A nanobody against a bacterial metallopeptidase, change by change

The binder covers a patch of helices and loops where acidic and hydrophobic side chains lie side by side. The patch belongs to a bacterial protein of the metallopeptidase family, and the binder is a nanobody (VHH). Every structure and every effect on binding described here comes from computation, not experiment.

Target sequence: MPHPKLLRLAETEVERARGQLPEEVRAASEECLVTYEDIEDALEEDDELPDDLLGLFEGYNRMDPLPAGPADMPRIRLFLDNLWDYASGDEHQYRKEVRVTWLHELGHYLGWGEEEIEALGLG

Starting nanobody: EVQLVESGGGVVQPGGSLRLSCVASRIIVGEKLMAWYRQTPGNQRDWLATITSGGKLNYADSVKGRFTVSRDNAKNTVYLQMNSLRPEDTALYYCRDLLSSYWGQGTLVTVSS

Computed backbone of the complex, before any changes:
């Protein structure tokens, strides 16, 4: 389970970043569930995951046919322990990396490549 | 169901200018995240510029300062003004709603001496 402080910071930053999106993109972002995790817990459930993931998009994207069932619903997983380590324990950098990672995975839900993600100025 | 028709392409000498148009139907361009792309043979489509529903503009570094996006909501049209054209700008140009999988036929721009 994520450290409570890291969880609160990540939740706040994702909602802040969502509020800064263009309206049409913000509406689309609400279709995609966000989960805040520790990589250690995720590896216990699926040991084939890379142990250094910052985020991961799973499920159907907007370009796919209708989903087969609830297990296929889109979600963005954020691995807060890895994000904290990547930020070298700096709260400002952690907030930045949470935002960048979430926006990057949202781009995958939208069916965008790296170029379209950059078009939002999310670099 | 959405339809986007690009036009205004043609042959121009280096240093010249062209204005491309993208007329939309079955969507309202003023409510969409609209973009311009271009493609050369054998390559992926390259993003060039974006205009949001709120009018915010972003440009790829390769065209910044030379290309300008604008929109006329009354005509449901997005424009790409291309100045100081170079031979490397030769490509097929497309407009697109970034939240849609639709691609039109594009309009060809050729820059040659």
């Amino acid at each position: 389970m994520p450290h409570p402080k890291l969880l609160r910071l990540a939740e706040t930053e994702v909602e802040r970043a969502r509020g800064q999106l263009p309206e049409e993109v913000r509406a689309a972002s609400e279709e995609c569930l966000v989960t805040y995790e520790d990589i250690e817990d995720a590896l216990e459930e699926d040991d084939e995951l890379p142990d250094d993931l910052l985020g991961l998009f799973e499920g159907y994207n907007r370009m796919d046919p209708l989903p087969a069932g609830p297990a296929d619903m889109p979600r963005i997983r954020l691995f807060l322990d890895n994000l904290w380590d990547y930020a070298s324990g700096d709260e400002h950098q952690y907030r930045k990396e949470v935002r960048v990672t979430w926006l990057h995975e949202l781009g995958h839900y939208l069916g965008w490549g790296e170029e379209e993600i950059e078009a939002l100025g999310l670099g | 169901e959405v339809q986007l028709v690009e036009s205004g392409g043609g042959v121009v000498q280096p240093g010249g200018s062209l204005r491309l148009s993208c007329v939309a139907s079955r969507i309202i361009v003023g409510e969409k995240l609209m973009a311009w792309y271009r493609q050369t043979p054998g390559n992926q489509r390259d993003w060039l510029a974006t205009i949001t529903s709120g009018g915010k503009l972003n440009y790829a570094d390769s065209v910044k300062g030379r290309f300008t996006v604008s929109r006329d909501n009354a005509k449901n049209t997005v424009y790409l003004q291309m100045n100081s054209l170079r031979p490397e700008d030769t490509a097929l140009y497309y407009c697109r709603d970034l939240l849609s999988s639709y691609w039109g036929q594009g309009t060809l721009v050729t820059v040659s001496s």

Residues are numbered sequentially along each chain, not by an antibody scheme. Changes are always in the binder. Each design is built from, and compared with, the best so far, called the working design. At the start, the binder's CDR loops meet target P22, E24, W112 and A119, while its framework residues Y37 and W47 reach target E115, E116 and A119.

1. Q: What does L33M+T52I do? In CDR1, L33 rests on target E24 and W112 and hydrogen-bonds to E24 through its backbone; in CDR2, T52 lies against target P22. A: Predicted affinity is lower, and the starting design stays. The variant cannot be placed reliably on the target. Both new side chains are hydrophobic, so shape may matter more here than oiliness.

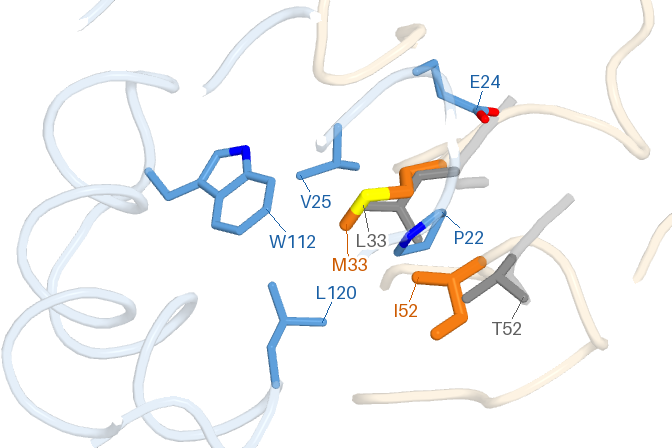
L33M+T52I near target P22, E24 and W112, with old side chains in gray, new ones in orange and target residues in blue. Each close-up shows one of several predicted models, with close polar atoms joined by dashes; the description keeps to bonds found in a majority of the models.

2. Q: How does S53D+L98A+L99F fare? S53 in CDR2 hydrogen-bonds to target E24. In CDR3, both leucines lean on target W112, L98 adding a backbone hydrogen bond to it and L99 also touching E24. A: Predicted binding is reduced, and no dependable pose emerges. An aspartate beside the acidic E24 could be repelled, though either leucine change may contribute.

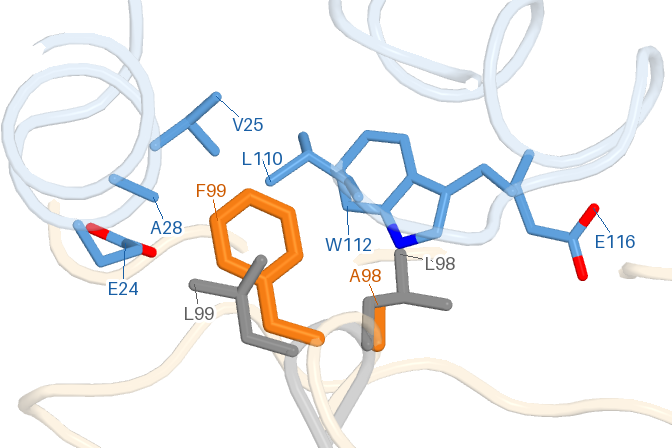
L98A and L99F with target E24, L110, W112 and E116.

3. Q: What follows from L98Y+S101D? L98 sits against target W112, and S101, further along CDR3, only grazes target M63. A: The pair is predicted to diminish binding sharply. The binding geometry is uncertain, but tyrosine may be too bulky beside W112, and aspartate is an unlikely partner for a nonpolar methionine.

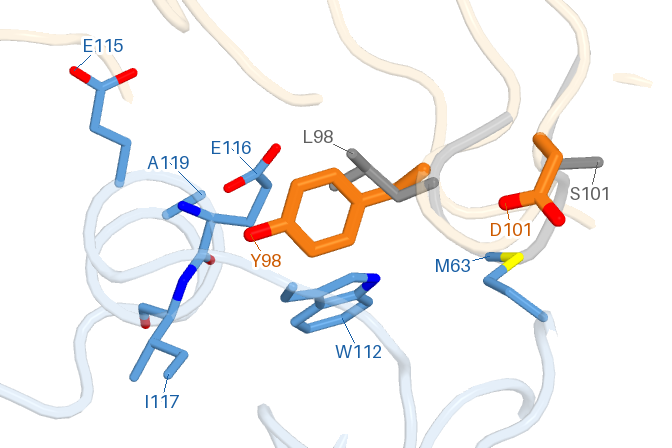
L98Y+S101D with target M63, W112 and E116.

4. Q: What happens with S53G+L98S? S53 hydrogen-bonds to target E24 through both backbone and side chain, while L98 has its packing and backbone bond with target W112. A: Predicted binding is improved, and this becomes the working design. G53 keeps the backbone bond to E24, and S98 keeps both kinds of contact with W112. Elsewhere, binder L33 loses its hold on E24, and framework D61 gains a backbone hydrogen bond to target E115, although their like charges now lie close. The smaller residues may let the binder settle differently, but neither change can be credited alone.

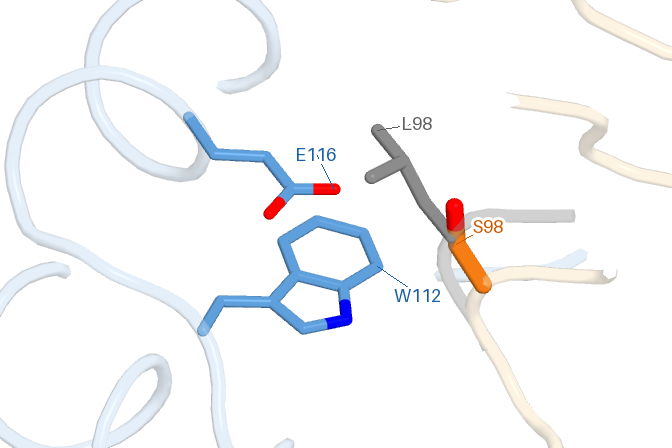
L98S beside target W112 and E116.

5. Q: What is the effect of T50K+R96Y? T50 in CDR2 lightly brushes target E116 and L120, and R96 in CDR3 just reaches target M63. A: Predicted affinity is much lower, with no trustworthy placement. Lysine might seem to suit E116, but its long chain may not fit there. Losing R96 also removes a positive charge from a binder facing an acidic target.

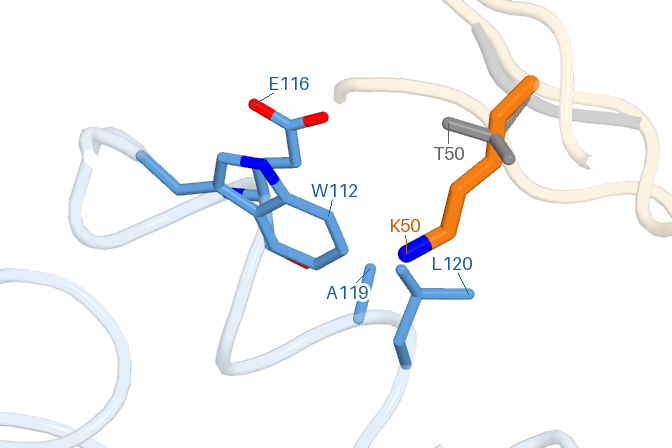
T50K near target W112, E116 and L120.

6. Q: What comes of E31S+R96S? E31 in CDR1 has only marginal contact with target E24, as R96 has with target M63. A: Predicted binding is greatly reduced, and the pose is unresolved. Such faint contacts do not explain the loss. R96 is again replaced, so it may support the binder's own loop structure, though it is never changed alone.

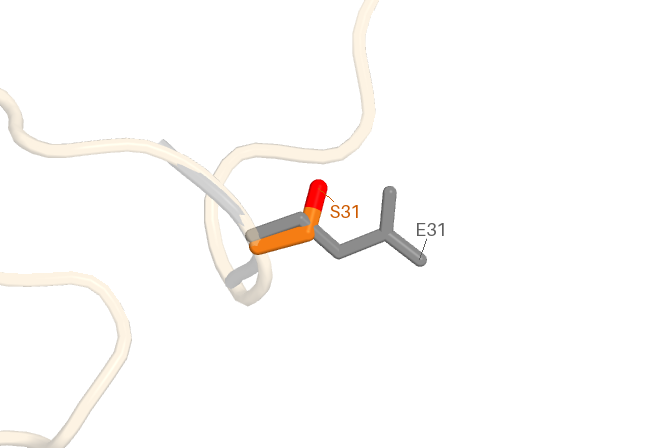
E31S, with no target residue close enough to be drawn.

7. Q: How does L33D+T50S compare? L33 now rests on target W112, and T50 skims target E116 and L120. A: These changes are predicted to diminish binding severely. No clear pose is found. Aspartate probably suits this spot poorly, since it puts a charge against an aromatic ring and near target glutamates.

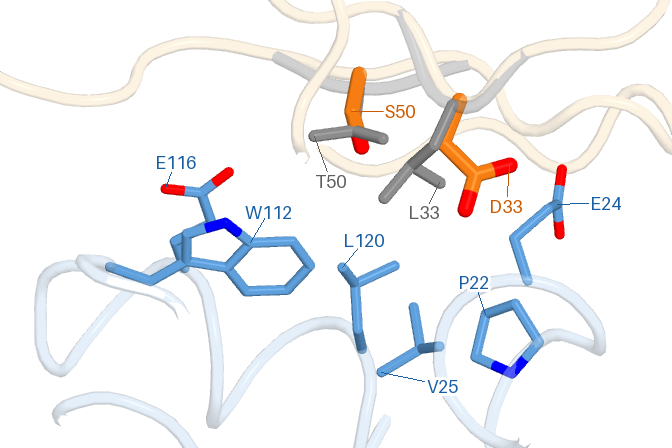
L33D+T50S among target E24, W112, E116 and L120.

8. Q: What does K56N+S98D bring? K56 in CDR2 scarcely meets target G123, while S98 lies on target W112 and bonds to it through the backbone. A: Predicted affinity is far lower, and the complex is not modelled with confidence. One plausible cause is repulsion between the new aspartate and nearby target E116, with the loss of the lysine's positive charge perhaps adding to it.

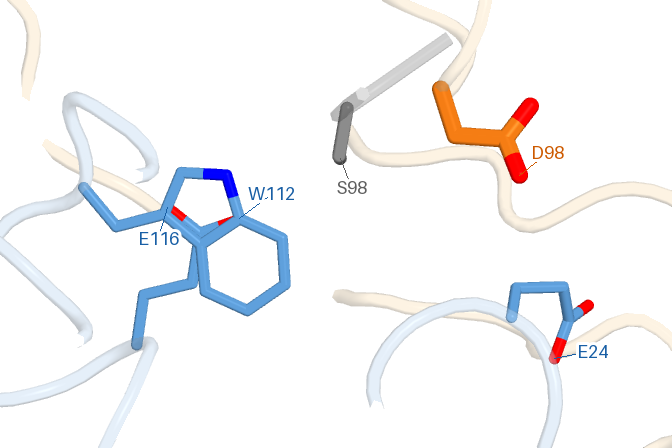
S98D with target E24, W112 and E116.

9. Q: Where does G53D+S100T+S101F lead? The backbone of G53 hydrogen-bonds to target E24, and the two CDR3 serines sit at the fringe of target M63. A: Predicted binding is strongly reduced, without a reliable pose. As in design 2, an acid at position 53 may conflict with E24. The effects of the CDR3 changes cannot be separated from it.

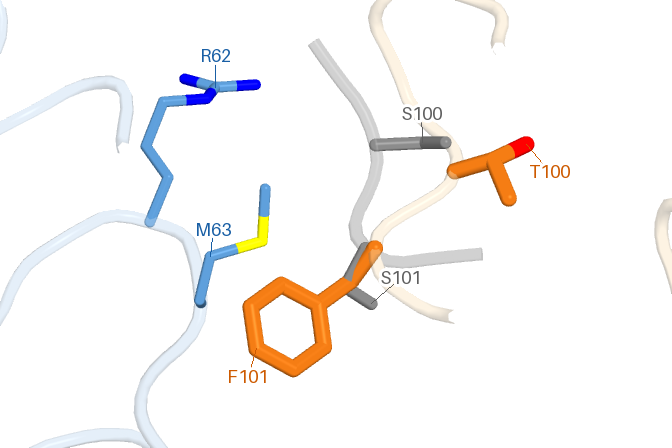
S100T and S101F near target R62 and M63.

10. Q: What about L33Y+S100R? L33 lies against target W112, and S100 makes glancing contact with target M63. A: Here predicted affinity is much lower. The model offers no firm placement, so crowding is only an inference: both replacements are larger, and a rigid tyrosine ring may not fit where leucine does.

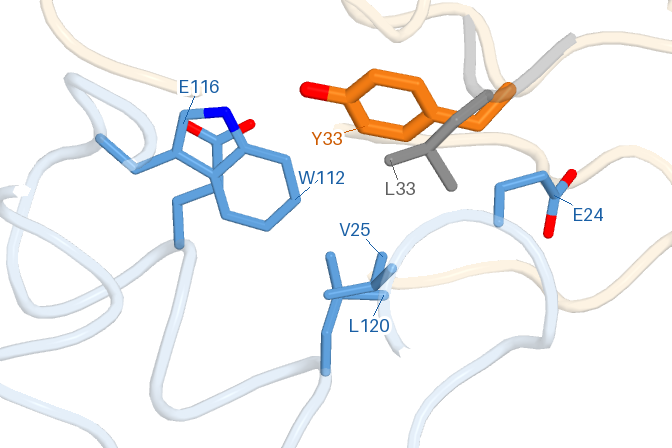
L33Y with target E24, V25, W112 and L120.

11. Q: How does T50M+L99Y turn out? T50 is at the edge of target E116 and L120. L99 nestles against target E24 and W112, and its backbone hydrogen-bonds to target R62. A: The combination is predicted to diminish binding markedly, and its pose is in doubt. Aromatic stacking on W112 is tempting, but the space may be better shaped for leucine. Methionine could also crowd position 50.

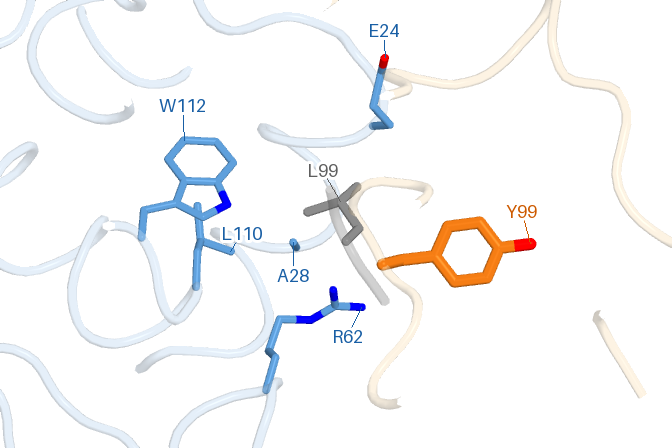
L99Y among target E24, R62, L110 and W112.

12. Q: What results from R96Y+S98L? R96 hardly touches target M63, and S98, which returns to the original leucine, contacts target W112. A: Predicted binding is reduced by a wide margin, with no convincing pose. Leucine at 98 is compatible with the starting interface, so the loss of R96 may well contribute, as in designs 5 and 6.

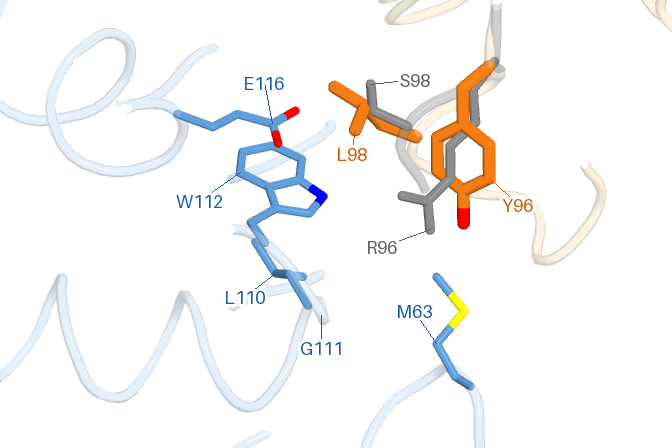
R96Y+S98L near target M63, W112 and E116.

13. Q: What does T50I+L99D do? T50 lies just within reach of target E116 and L120, while L99 contacts target E24, R62 and W112. A: Predicted affinity is far lower, and the binder's position is unsettled. Aspartate at 99 would give up hydrophobic contact with W112 and bring a like charge toward E24, which may outweigh any attraction to R62.

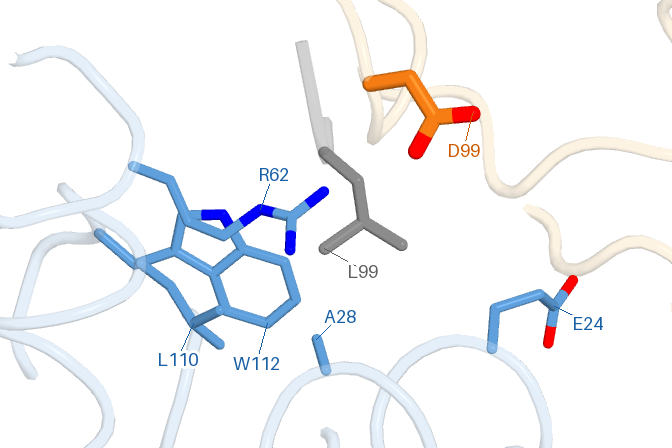
L99D with target E24, R62 and W112.

14. Q: How does L33M+K56N+L99W perform? L33 and L99 both press on target W112, L99 also meets target E24 and R62, and K56 grazes target G123. A: Predicted binding is heavily reduced. No secure pose is available to inspect, but replacing both leucines probably disturbs the fit around W112, especially with a residue as large as tryptophan.

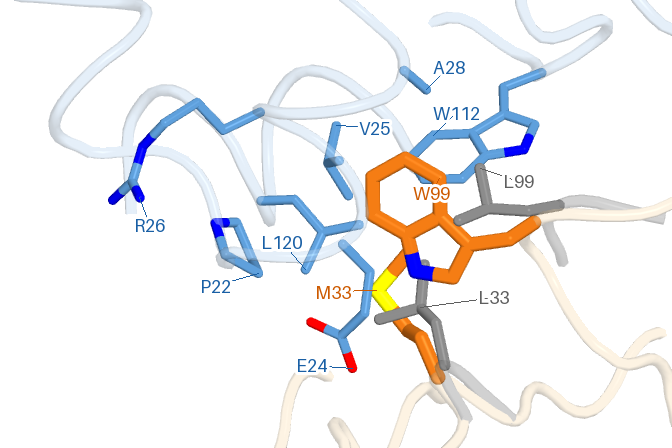
L33M and L99W around target E24, V25 and W112.

15. Q: What follows from K56R+N58F+S101L? K56 grazes target G123, N58 in CDR2 rests on target A119 and hydrogen-bonds to its backbone, and S101 brushes target M63. A: The set is predicted to boost binding greatly, and it becomes the working design. F58 gives up the hydrogen bond but lies across target P22, A119 and L120, and L101 settles on target M63 and P65. R56 only skims target Q20, L21 and P22. Binder L33 regains E24, and both L33 and W47 now pack against target L120. Covering more nonpolar surface is the likely benefit, although no change is tested alone.

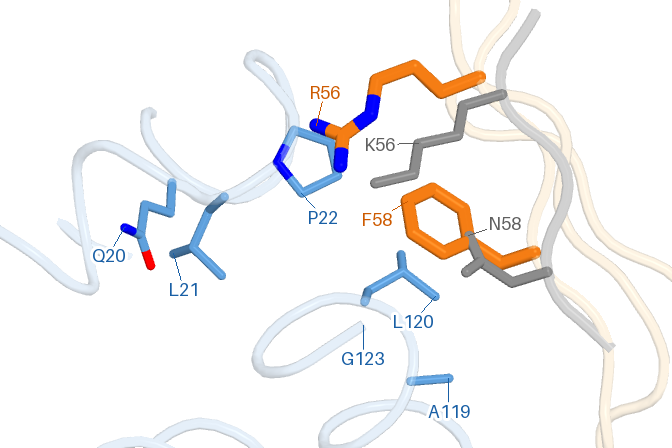
K56R and N58F with target Q20, P22, A119 and L120.

16. Q: What happens with L33G+S100N? L33 now sits among target E24, V25, W112 and L120, whereas S100 remains marginal to target M63. A: Predicted affinity is much lower, and no well-defined pose results. Glycine has no side chain, so it probably leaves a gap in the middle of this hydrophobic cluster.

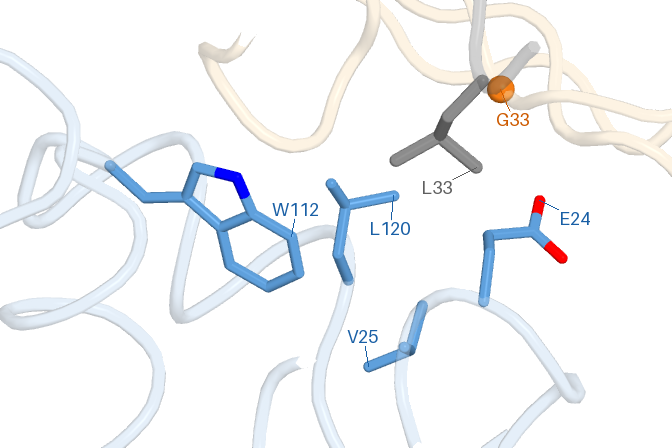
L33G with target E24, V25, W112 and L120.

17. Q: How does G53Q+S100V+L101P compare? G53 has its backbone bond to target E24, S100 grazes target M63, and L101 lies on target M63 and P65. A: Predicted binding is reduced. Q53 loses the bond to E24 and only brushes target E23, V100 remains marginal to M63, and P101 keeps M63 but loses P65. Either lost contact could account for the decline.

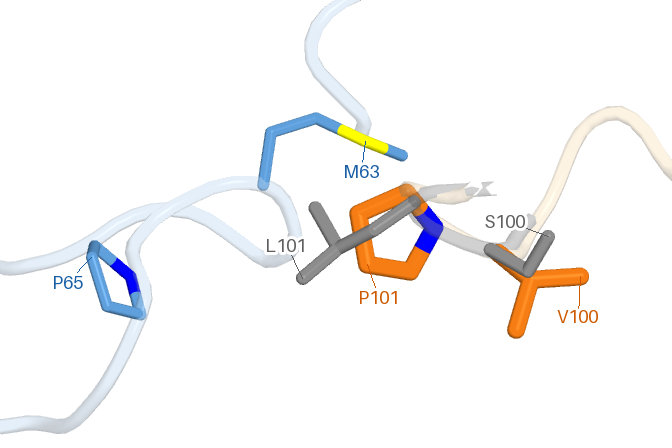
S100V and L101P beside target M63 and P65.

18. Q: What is the effect of K32Y+G53K+L99F? K32 in CDR1 is barely in contact with target E24, G53 bonds to E24 through its backbone, and L99 meets target E24, R62 and W112. A: This trio is predicted to diminish binding steeply, leaving the pose uncertain. Lysine at 53 offers an opposite charge to E24, but a long side chain may not fit there. The aromatic ring at 99 is another suspect.

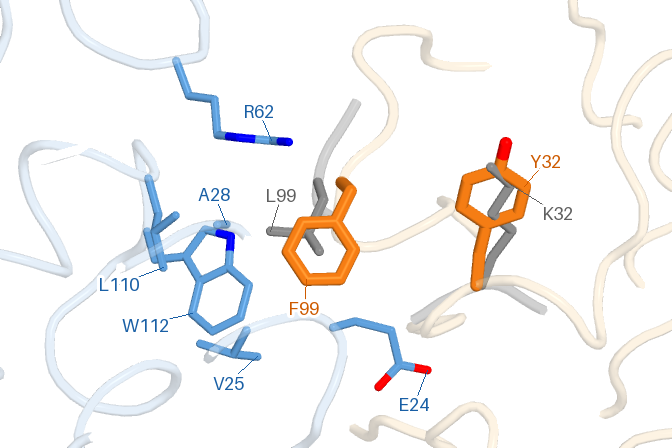
K32Y and L99F near target E24, R62 and W112.

19. Q: What comes of S98T+S100Y+L101I? S98 contacts target W112 and now also hydrogen-bonds to target E116. S100 skims target M63, and L101 covers target M63 and P65. A: Predicted affinity is far lower, with no credible placement. Threonine and isoleucine look conservative, but both branch next to the backbone and may upset the CDR3 loop. The bulky tyrosine could equally be responsible.

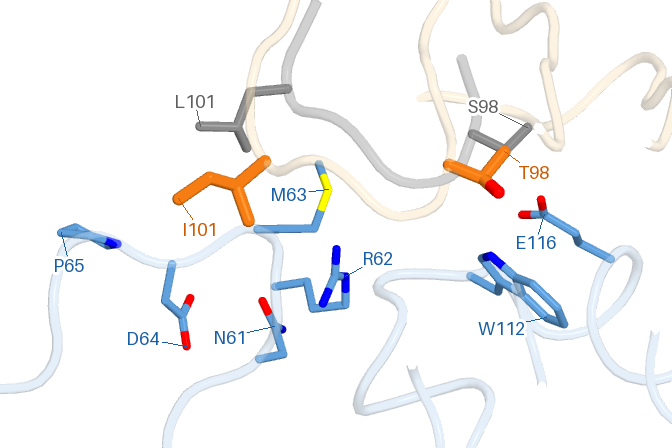
S98T and L101I with target M63, P65, W112 and E116.

The best design overall is design 15, which carries S53G+K56R+N58F+L98S+S101L. Its predicted affinity is much higher than that of the starting nanobody, and its interface is modelled with confidence.

Final nanobody: EVQLVESGGGVVQPGGSLRLSCVASRIIVGEKLMAWYRQTPGNQRDWLATITGGGRLFYADSVKGRFTVSRDNAKNTVYLQMNSLRPEDTALYYCRDSLSLYWGQGTLVTVSS

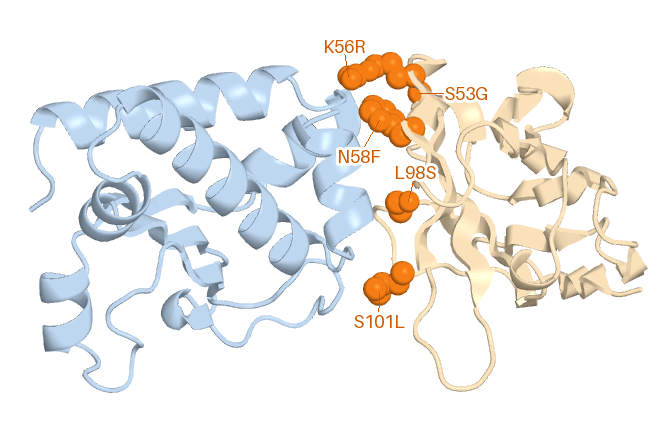
The whole final complex, with the target in pale blue, the binder in pale orange and side chains that differ from the start as orange spheres.

What does this target want from a binder? The predictions favor well-fitted hydrophobic cover: binder L33 and L99 on target W112 and E24, F58 across target P22, A119 and L120, and L101 on target M63 and P65. Binder W47 and T50 add contact with target L120, and T52 with target P22. They also favor small residues at 53 and 98, where G53 bonds to target E24 through its backbone and S98 bonds to target W112 and E116. Binder Y37 adds a hydrogen bond to E116.

The predictions disfavor designs that put acids near the target's glutamates, at binder positions 33, 53, 98 or 99, or aromatic rings at 33, 98 or 99. Every design that replaces T50, R96 or S100 also has lower predicted affinity, even though those residues touch the target only lightly when changed. Because changes always come in groups, these preferences are inferences from combinations, and whether any design really binds remains unknown.